Client: The target is an HPt domain-containing protein from Betaproteobacteria, possibly just one domain of it. The site is a mostly helical surface with a short loop, mixing hydrophobic and charged side chains.

Target sequence: MNLSHLSAEIDLETTLDRLCGDSALLLEILDLFLDEFAKEQANLLSRVHTGDYTGLASKAHYFKGVAQNLGLERFLPKVQHLEQAAKEGDASGCIQALDSLREIARHILALRKSMQAA

Starting nanobody: QVQLVESGGALVQPGGSLRLSCAASGFVANHYEMRWYRQAPGKEREWVAGIRYVDHMRSYEDSVEGRFTISRDDARNTVYLQMNSLKPEDTAVYYCAAFNTNWRDMWHKYWGQGTQVTVSS

The two are predicted to dock like this:
Amino acid sequence: MNLSHLSAEIDLETTLDRLCGDSALLLEILDLFLDEFAKEQANLLSRVHTGDYTGLASKAHYFKGVAQNLGLERFLPKVQHLEQAAKEGDASGCIQALDSLREIARHILALRKSMQAA
Amino acid sequence: QVQLVESGGALVQPGGSLRLSCAASGFVANHYEMRWYRQAPGKEREWVAGIRYVDHMRSYEDSVEGRFTISRDDARNTVYLQMNSLKPEDTAVYYCAAFNTNWRDMWHKYWGQGTQVTVSS
């Protein structure tokens, strides 16, 4: 199984070392993350519009933990920004962070799908 | 509290067979992934085999595929590793591990104490 395309988004060396070389587990966790984040996108944006910044910060904190575990080098700083913006009630900052997270997640998914088609 | 207990390790001749068991107890409900790892003398711990909780899909490290079979008995909360055609390079302490795929606890990994497998002529 060739994981090298994921290196654009994942610190593969560190993350695989953390998982004792268990590439199948890495991909399983990645697929769960992608599915969960895709399902949550509308709810995260809705929390900005309804002013539920406490709920948004909580969800951002949750995804931050997942991103740290998976070594998502581009996703992690943006979800950190989302968490910070939500704690400050900064709607514009939250929207900018969510837009960036959406783009990054779509890129990770595209890389993942190219592996499955091969 | 999650507890994992491996058993079945022994001294065997090359070409022999062993069956390892890993009994899980405690809070190993919901979405725990069960996997086998091994650590040979002077080497780092490496993944050997895994079985997916939801559909029992099995995966193996290349050097053991075709020789080792992982299986799961959900009623007993036990995972097995059938090891056939054993080679001296399979000598290691074998560890059972569980990964909690709950997003809050994703990086928590529960290990057993290990069981020694020695393949020697």

Consultant: All structures here are computed, so every binding effect is a prediction rather than a measurement. Numbering runs sequentially along each chain, not by an antibody scheme. Each candidate mutates the best binder so far, the parent.

Client: Ser59 in CDR2 grazes target Ala24. What's the likely effect of Ser59→Tyr?

Consultant: Likely a loss in binding, with no reliable pose. The ring may be too bulky here.

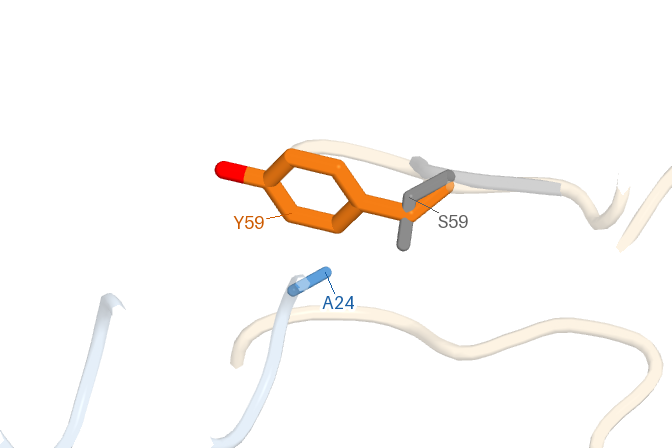
Ser59→Tyr is overlaid on the parent's pose near target Ala24, with the old side chain gray, the new one orange and target residues blue. Dashes in these pictures mark polar contacts in a single prediction; the description keeps to bonds found in a majority of the models.

Client: Arg35 in CDR1 forms a salt bridge with target Asp22 and rests against Leu25. After Arg35→Tyr, does binding go down?

Consultant: Yes, predicted binding falls sharply, and no convincing complex emerges. Tyrosine is neutral, so it probably leaves the target's carboxylate without a countercharge.

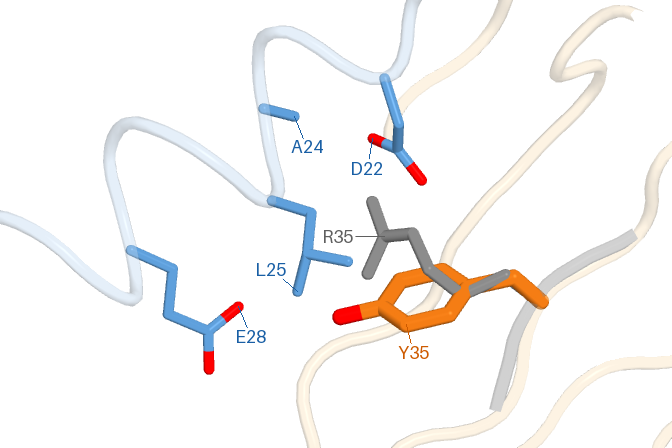
Arg35→Tyr is overlaid on the parent's pose beside target Asp22, Leu25 and Glu28.

Client: Trp107 in CDR3 lies against target Asn69. Does Trp107→Leu, together with Arg35→Ile at that salt bridge, improve complementarity?

Consultant: No, modelled binding worsens greatly, and the placement is uncertain. The missing charge is again a suspect, though either mutation could contribute.

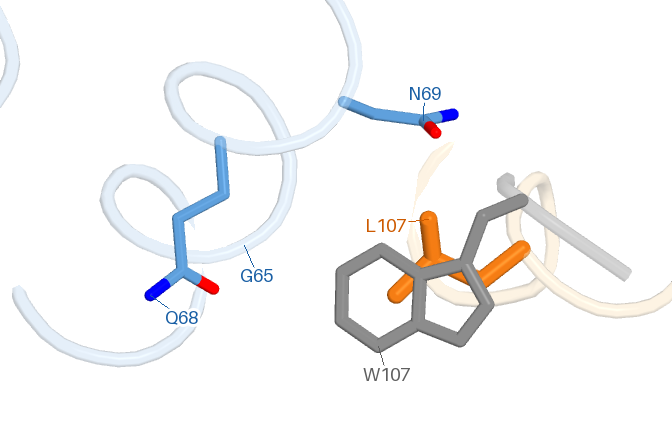
Trp107→Leu is overlaid on the parent's pose near target Gln68 and Asn69.

Client: Phe99 in CDR3 contacts target Leu25. What is expected from Phe99→Asn plus Trp107→Tyr, next to target Asn69?

Consultant: Decline. There is no dependable pose to inspect. A polar amide may suit the target's leucine poorly, but the two effects cannot be separated.

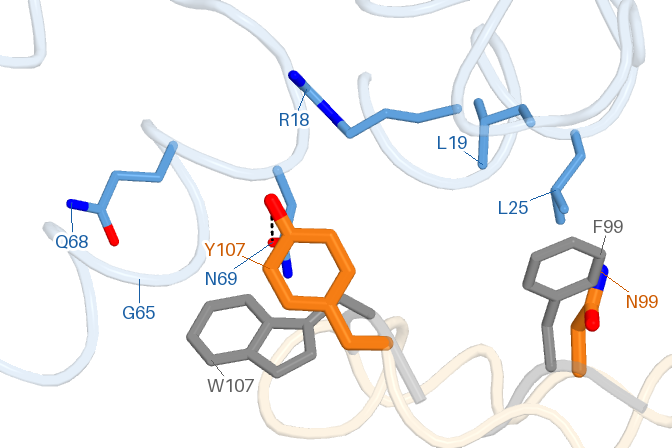
Phe99→Asn and Trp107→Tyr are shown with target Arg18, Leu19, Leu25 and Asn69.

Client: Compare Trp107→Asn alone, at that same contact with target Asn69, with the parent. Which binds more tightly?

Consultant: Neither; their predicted binding looks about equivalent. The new amide hydrogen-bonds to target Asn69, perhaps offsetting lost ring packing, while binder Trp103 stops packing against target Glu36. The parent stays.

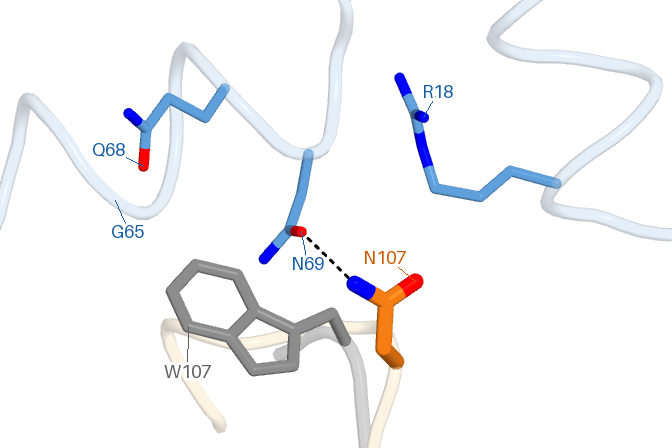
Trp107→Asn is shown near target Arg18 and Asn69.

Client: Trp103 in CDR3 touches target Leu32, Phe33, Tyr62 and Val66, and hydrogen-bonds to Glu36. What's the likely effect of Trp103→Leu?

Consultant: Likely a gain in binding, and this becomes the parent. Leucine gives up the hydrogen bond and target Tyr62, keeps the other packing and reaches target Ile29. Binder Arg35 adds a salt bridge to target Glu28. A smaller hydrophobic side chain may let the interface settle better.

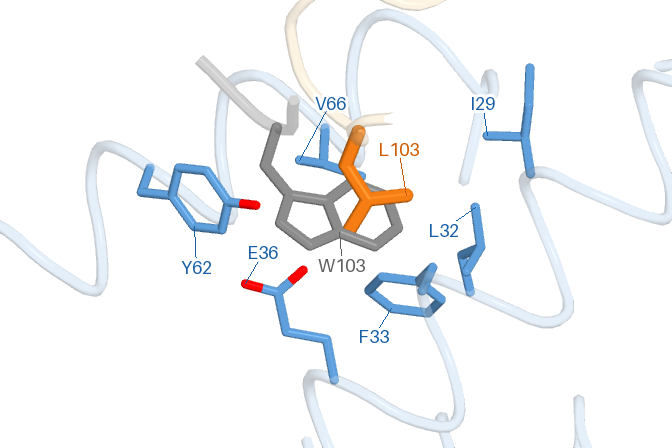
Trp103→Leu is shown among target Ile29, Leu32, Phe33, Glu36, Tyr62 and Val66.

Client: In this parent, Arg52 in CDR2 leans on target Glu28, and binder Trp107 contacts target Arg18, Leu19, Ile29, Asn69 and Leu70. Does binding drop with Arg52→Asn and Trp107→Ala?

Consultant: Yes, it is predicted to drop steeply, with no trustworthy pose. Removing a broadly packed ring and a positive charge near an acid could each be costly.

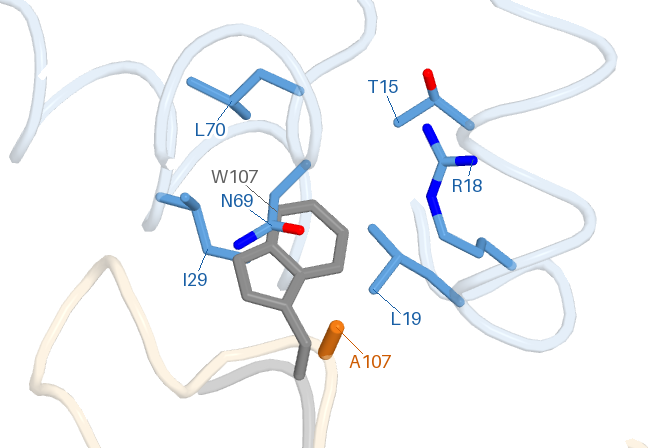
Trp107→Ala is shown with target Arg18, Leu19, Ile29, Asn69 and Leu70.

Client: Do Arg52→Phe and Phe99→Leu improve the fit where the parent meets target Glu28 and Leu25, respectively?

Consultant: No, computed binding is much worse, and the docking is unresolved. Phenylalanine offers the acid no charge, and leucine offers less surface than a ring; either might matter.

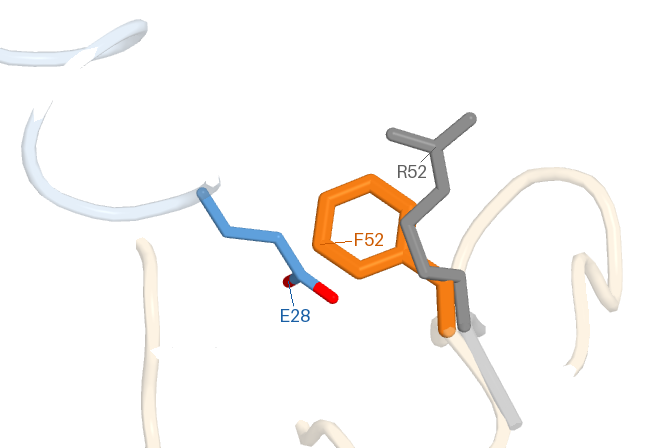
Arg52→Phe is overlaid on the parent's pose beside target Glu28.

Client: Binder Arg35 now bridges target Asp22 and Glu28. How would you sum up Arg35→Thr?

Consultant: A large predicted decline, without a credible pose. Aromatic, aliphatic and now polar replacements all appear in poorer candidates, suggesting a need for arginine's charge and reach.

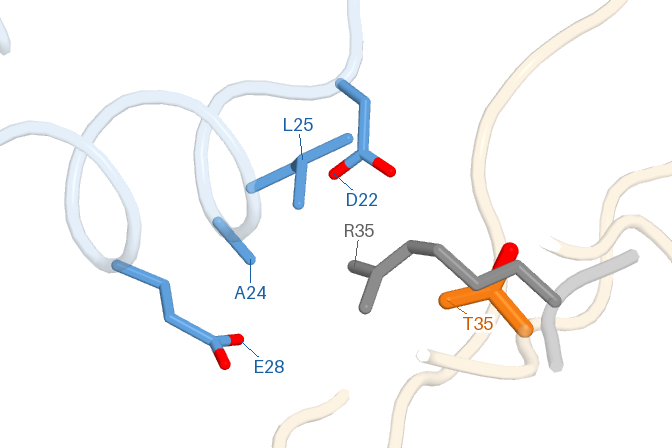
Arg35→Thr is shown near target Asp22, Leu25 and Glu28.

Client: Arg58 in CDR2 and Thr101 in CDR3 have no consistent target contact. Which binds more tightly, the parent or a candidate with Arg58→Leu and Thr101→Val?

Consultant: The candidate, by a wide predicted margin, so both mutations carry forward. Neither new residue steadily touches the target, and binder Arg52 now approaches the like-charged target Arg112, so the contacts don't explain the gain. Loop shape might be involved, but neither mutation can be credited alone.

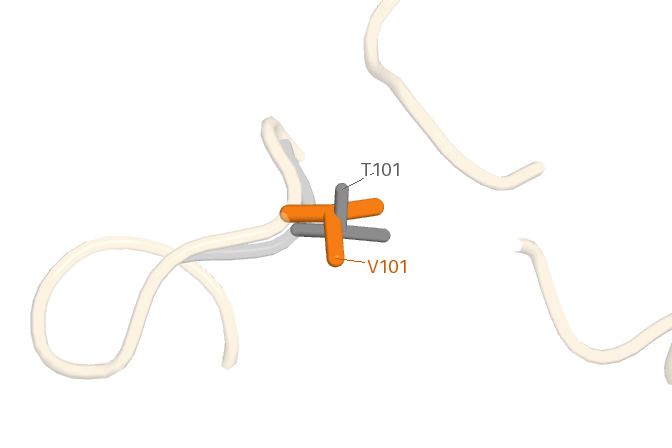
Thr101→Val is shown with no target residue close enough to draw.

Client: In CDR1, Val28 makes no lasting contact, and Glu33 sits near another acid, target Glu28. What's the likely effect of Val28→Thr with Glu33→Ser?

Consultant: Likely a large loss in binding. Ser33 hydrogen-bonds to target Glu28, and binder Met106 gains target Asn69 and Leu70. However, framework Trp47 loses its hydrogen bonds to target Cys20 and Asp22, and binder Leu103 loses target Ile29. The binder seems to shift, at a cost outweighing any relief of repulsion.

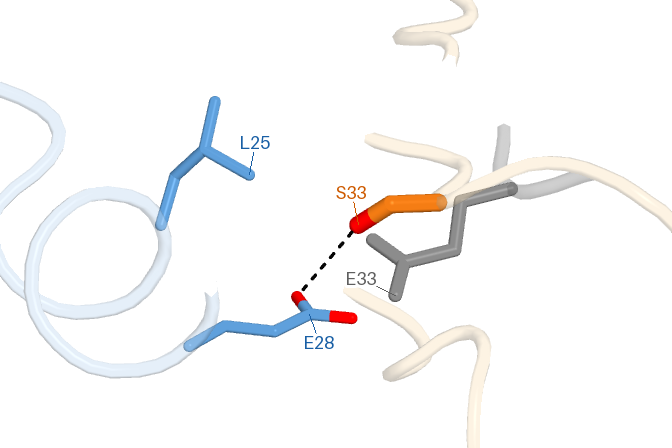
Glu33→Ser is shown beside target Leu25 and Glu28.

Client: Binder Trp107 now also reaches target Thr15, while Lys109 in CDR3 skims target Leu19 and Leu25. Does binding go down after Trp107→Ala and Lys109→Tyr?

Consultant: Yes, a long way in the prediction. Ala107 only brushes target Leu25, and Tyr109 stays as peripheral as the lysine. Binder Met106 leaves target Glu28 and picks up Arg18 and Leu19, apparently a poor substitute for the ring.

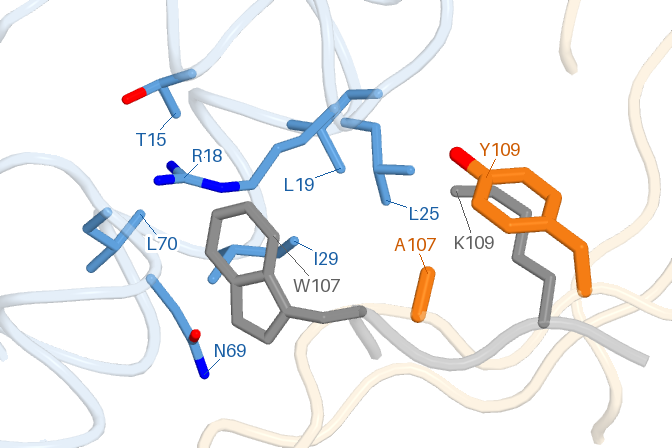
Trp107→Ala and Lys109→Tyr are shown with target Arg18, Leu19, Leu25 and Asn69.

Client: Binder Leu103 now nestles among target Ile29, Leu32, Phe33, Glu36, Tyr62 and Val66. Does Leu103→Tyr, with Arg52→Ile beside target Glu28, improve complementarity?

Consultant: No, expected binding worsens greatly, and no pose is well supported. Tyrosine may be too large, as tryptophan seems to be, but losing the arginine could also account for it.

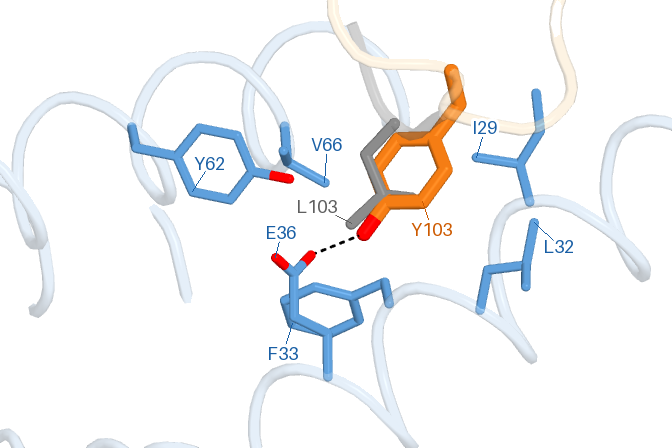
Leu103→Tyr is shown among target Ile29, Leu32, Phe33, Tyr62 and Val66.

Client: Briefly, what follows from Arg52→Asn alone, where the arginine touches target Glu28 and lies near target Arg112?

Consultant: A steep decline in modelled binding, with no clear pose. This isolates Arg52, whose contact with the acid probably outweighs any repulsion from the target's arginine.

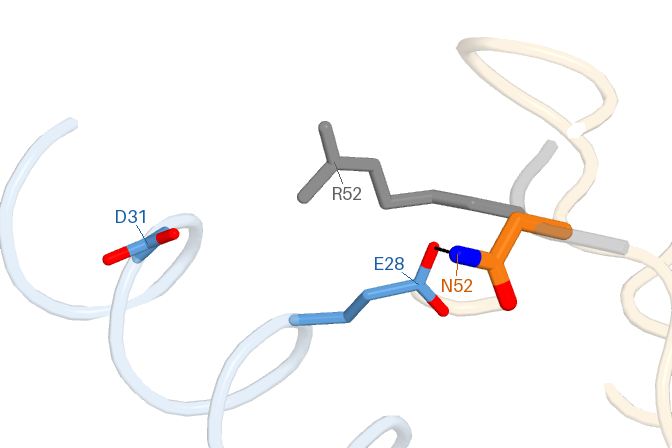
Arg52→Asn is shown near target Glu28 and Asp31.

Client: Ser59→Phe changes the light contact with target Ala24, and Trp107→Lys changes the ring against target Leu19, Ile29 and Leu70. Does this candidate or the parent bind more tightly?

Consultant: The parent, by far, as computed. Phe59 settles against target Ala24, but Lys107 finds no stable partner, and binder Trp47 loses target Ala24 and its hydrogen bond to Asp22. Lysine probably suits a hydrophobic patch beside target Arg18 poorly, while phenylalanine may displace Trp47.

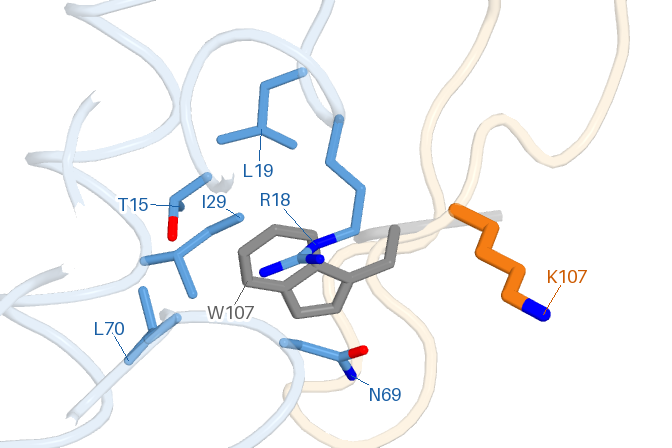
Trp107→Lys is shown with target Arg18, Leu19, Ile29 and Leu70.

Client: Met106 in CDR3 lies across target Glu28 and Ile29. What's the likely effect of Met106→Leu?

Consultant: Likely a large loss in binding. Leu106 keeps only target Ile29, while binder Leu103 loses that residue and binder Trp107 loses target Thr15. A branched side chain may disturb its neighbours where flexible methionine fits.

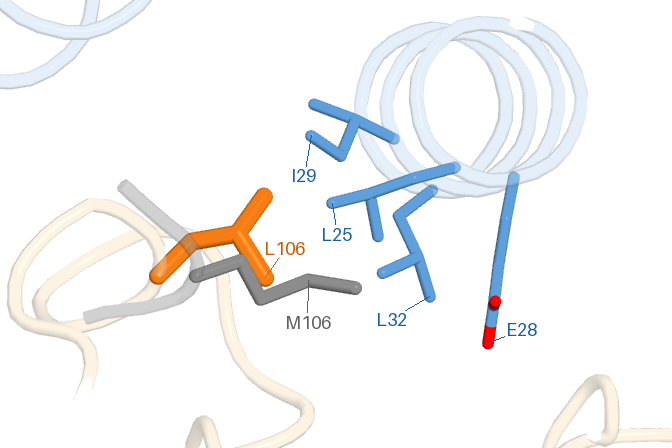
Met106→Leu is shown beside target Glu28 and Ile29.

Client: Binder Trp107 covers target Thr15, Arg18, Leu19, Ile29, Asn69 and Leu70. Does binding fall with Trp107→Ala alone?

Consultant: Yes, predicted binding falls heavily. Alanine holds no steady contact, and new packing by binder Val101 and Met106 does not compensate. The ring apparently fills this patch. Asparagine may be tolerated in the starting design because tryptophan there packs only against target Asn69.

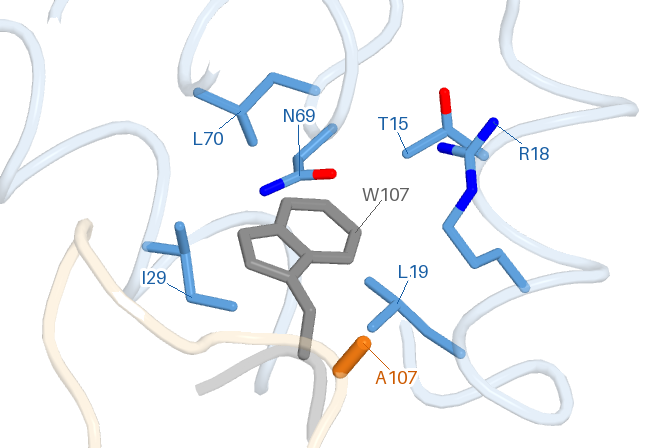
Trp107→Ala is shown with target Thr15, Arg18, Leu19, Ile29, Asn69 and Leu70.

Client: Which design is best overall?

Consultant: The one carrying Trp103→Leu, Arg58→Leu and Thr101→Val. Its interface is confidently modelled, and its predicted binding is far better than the starting design's.

Final sequence: QVQLVESGGALVQPGGSLRLSCAASGFVANHYEMRWYRQAPGKEREWVAGIRYVDHMLSYEDSVEGRFTISRDDARNTVYLQMNSLKPEDTAVYYCAAFNVNLRDMWHKYWGQGTQVTVSS

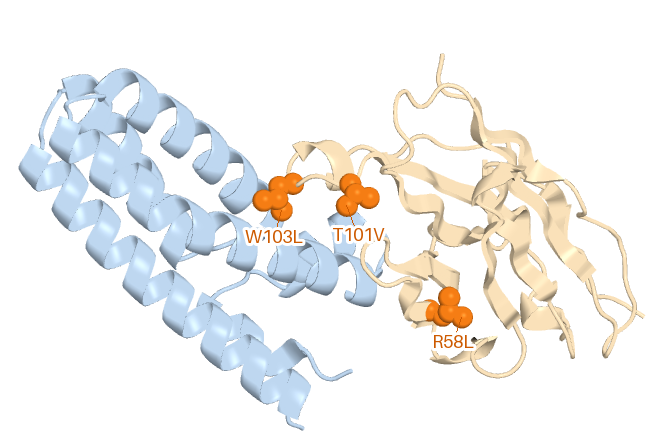
The whole final complex shows the target in pale blue and the binder in pale orange, with side chains that differ from the start as orange spheres.

Client: What does this target want from a binder?

Consultant: The predictions favor long, positive side chains facing its acids: binder Arg35 for target Asp22 and Glu28, and binder Arg52 beside that same Glu28. Framework Tyr37 and Trp47 hold the target loop at Cys20 and Asp22, though neither is varied.

In CDR3 they favor hydrophobic side chains of particular shapes: compact leucine at 103, flexible methionine at 106 and broad tryptophan at 107. Phe99 against target Leu25 is worth keeping, although no candidate isolates it. Binder Leu58 and Val101 are favored as a pair despite lacking steady contacts.

They disfavor neutralizing Arg35 or Arg52, swapping Met106 for leucine and cutting Trp107 down to alanine. Aromatic rings at 59 or 103 look unpromising, and a new local contact seems a poor trade if it loosens Trp47's hold on the target loop.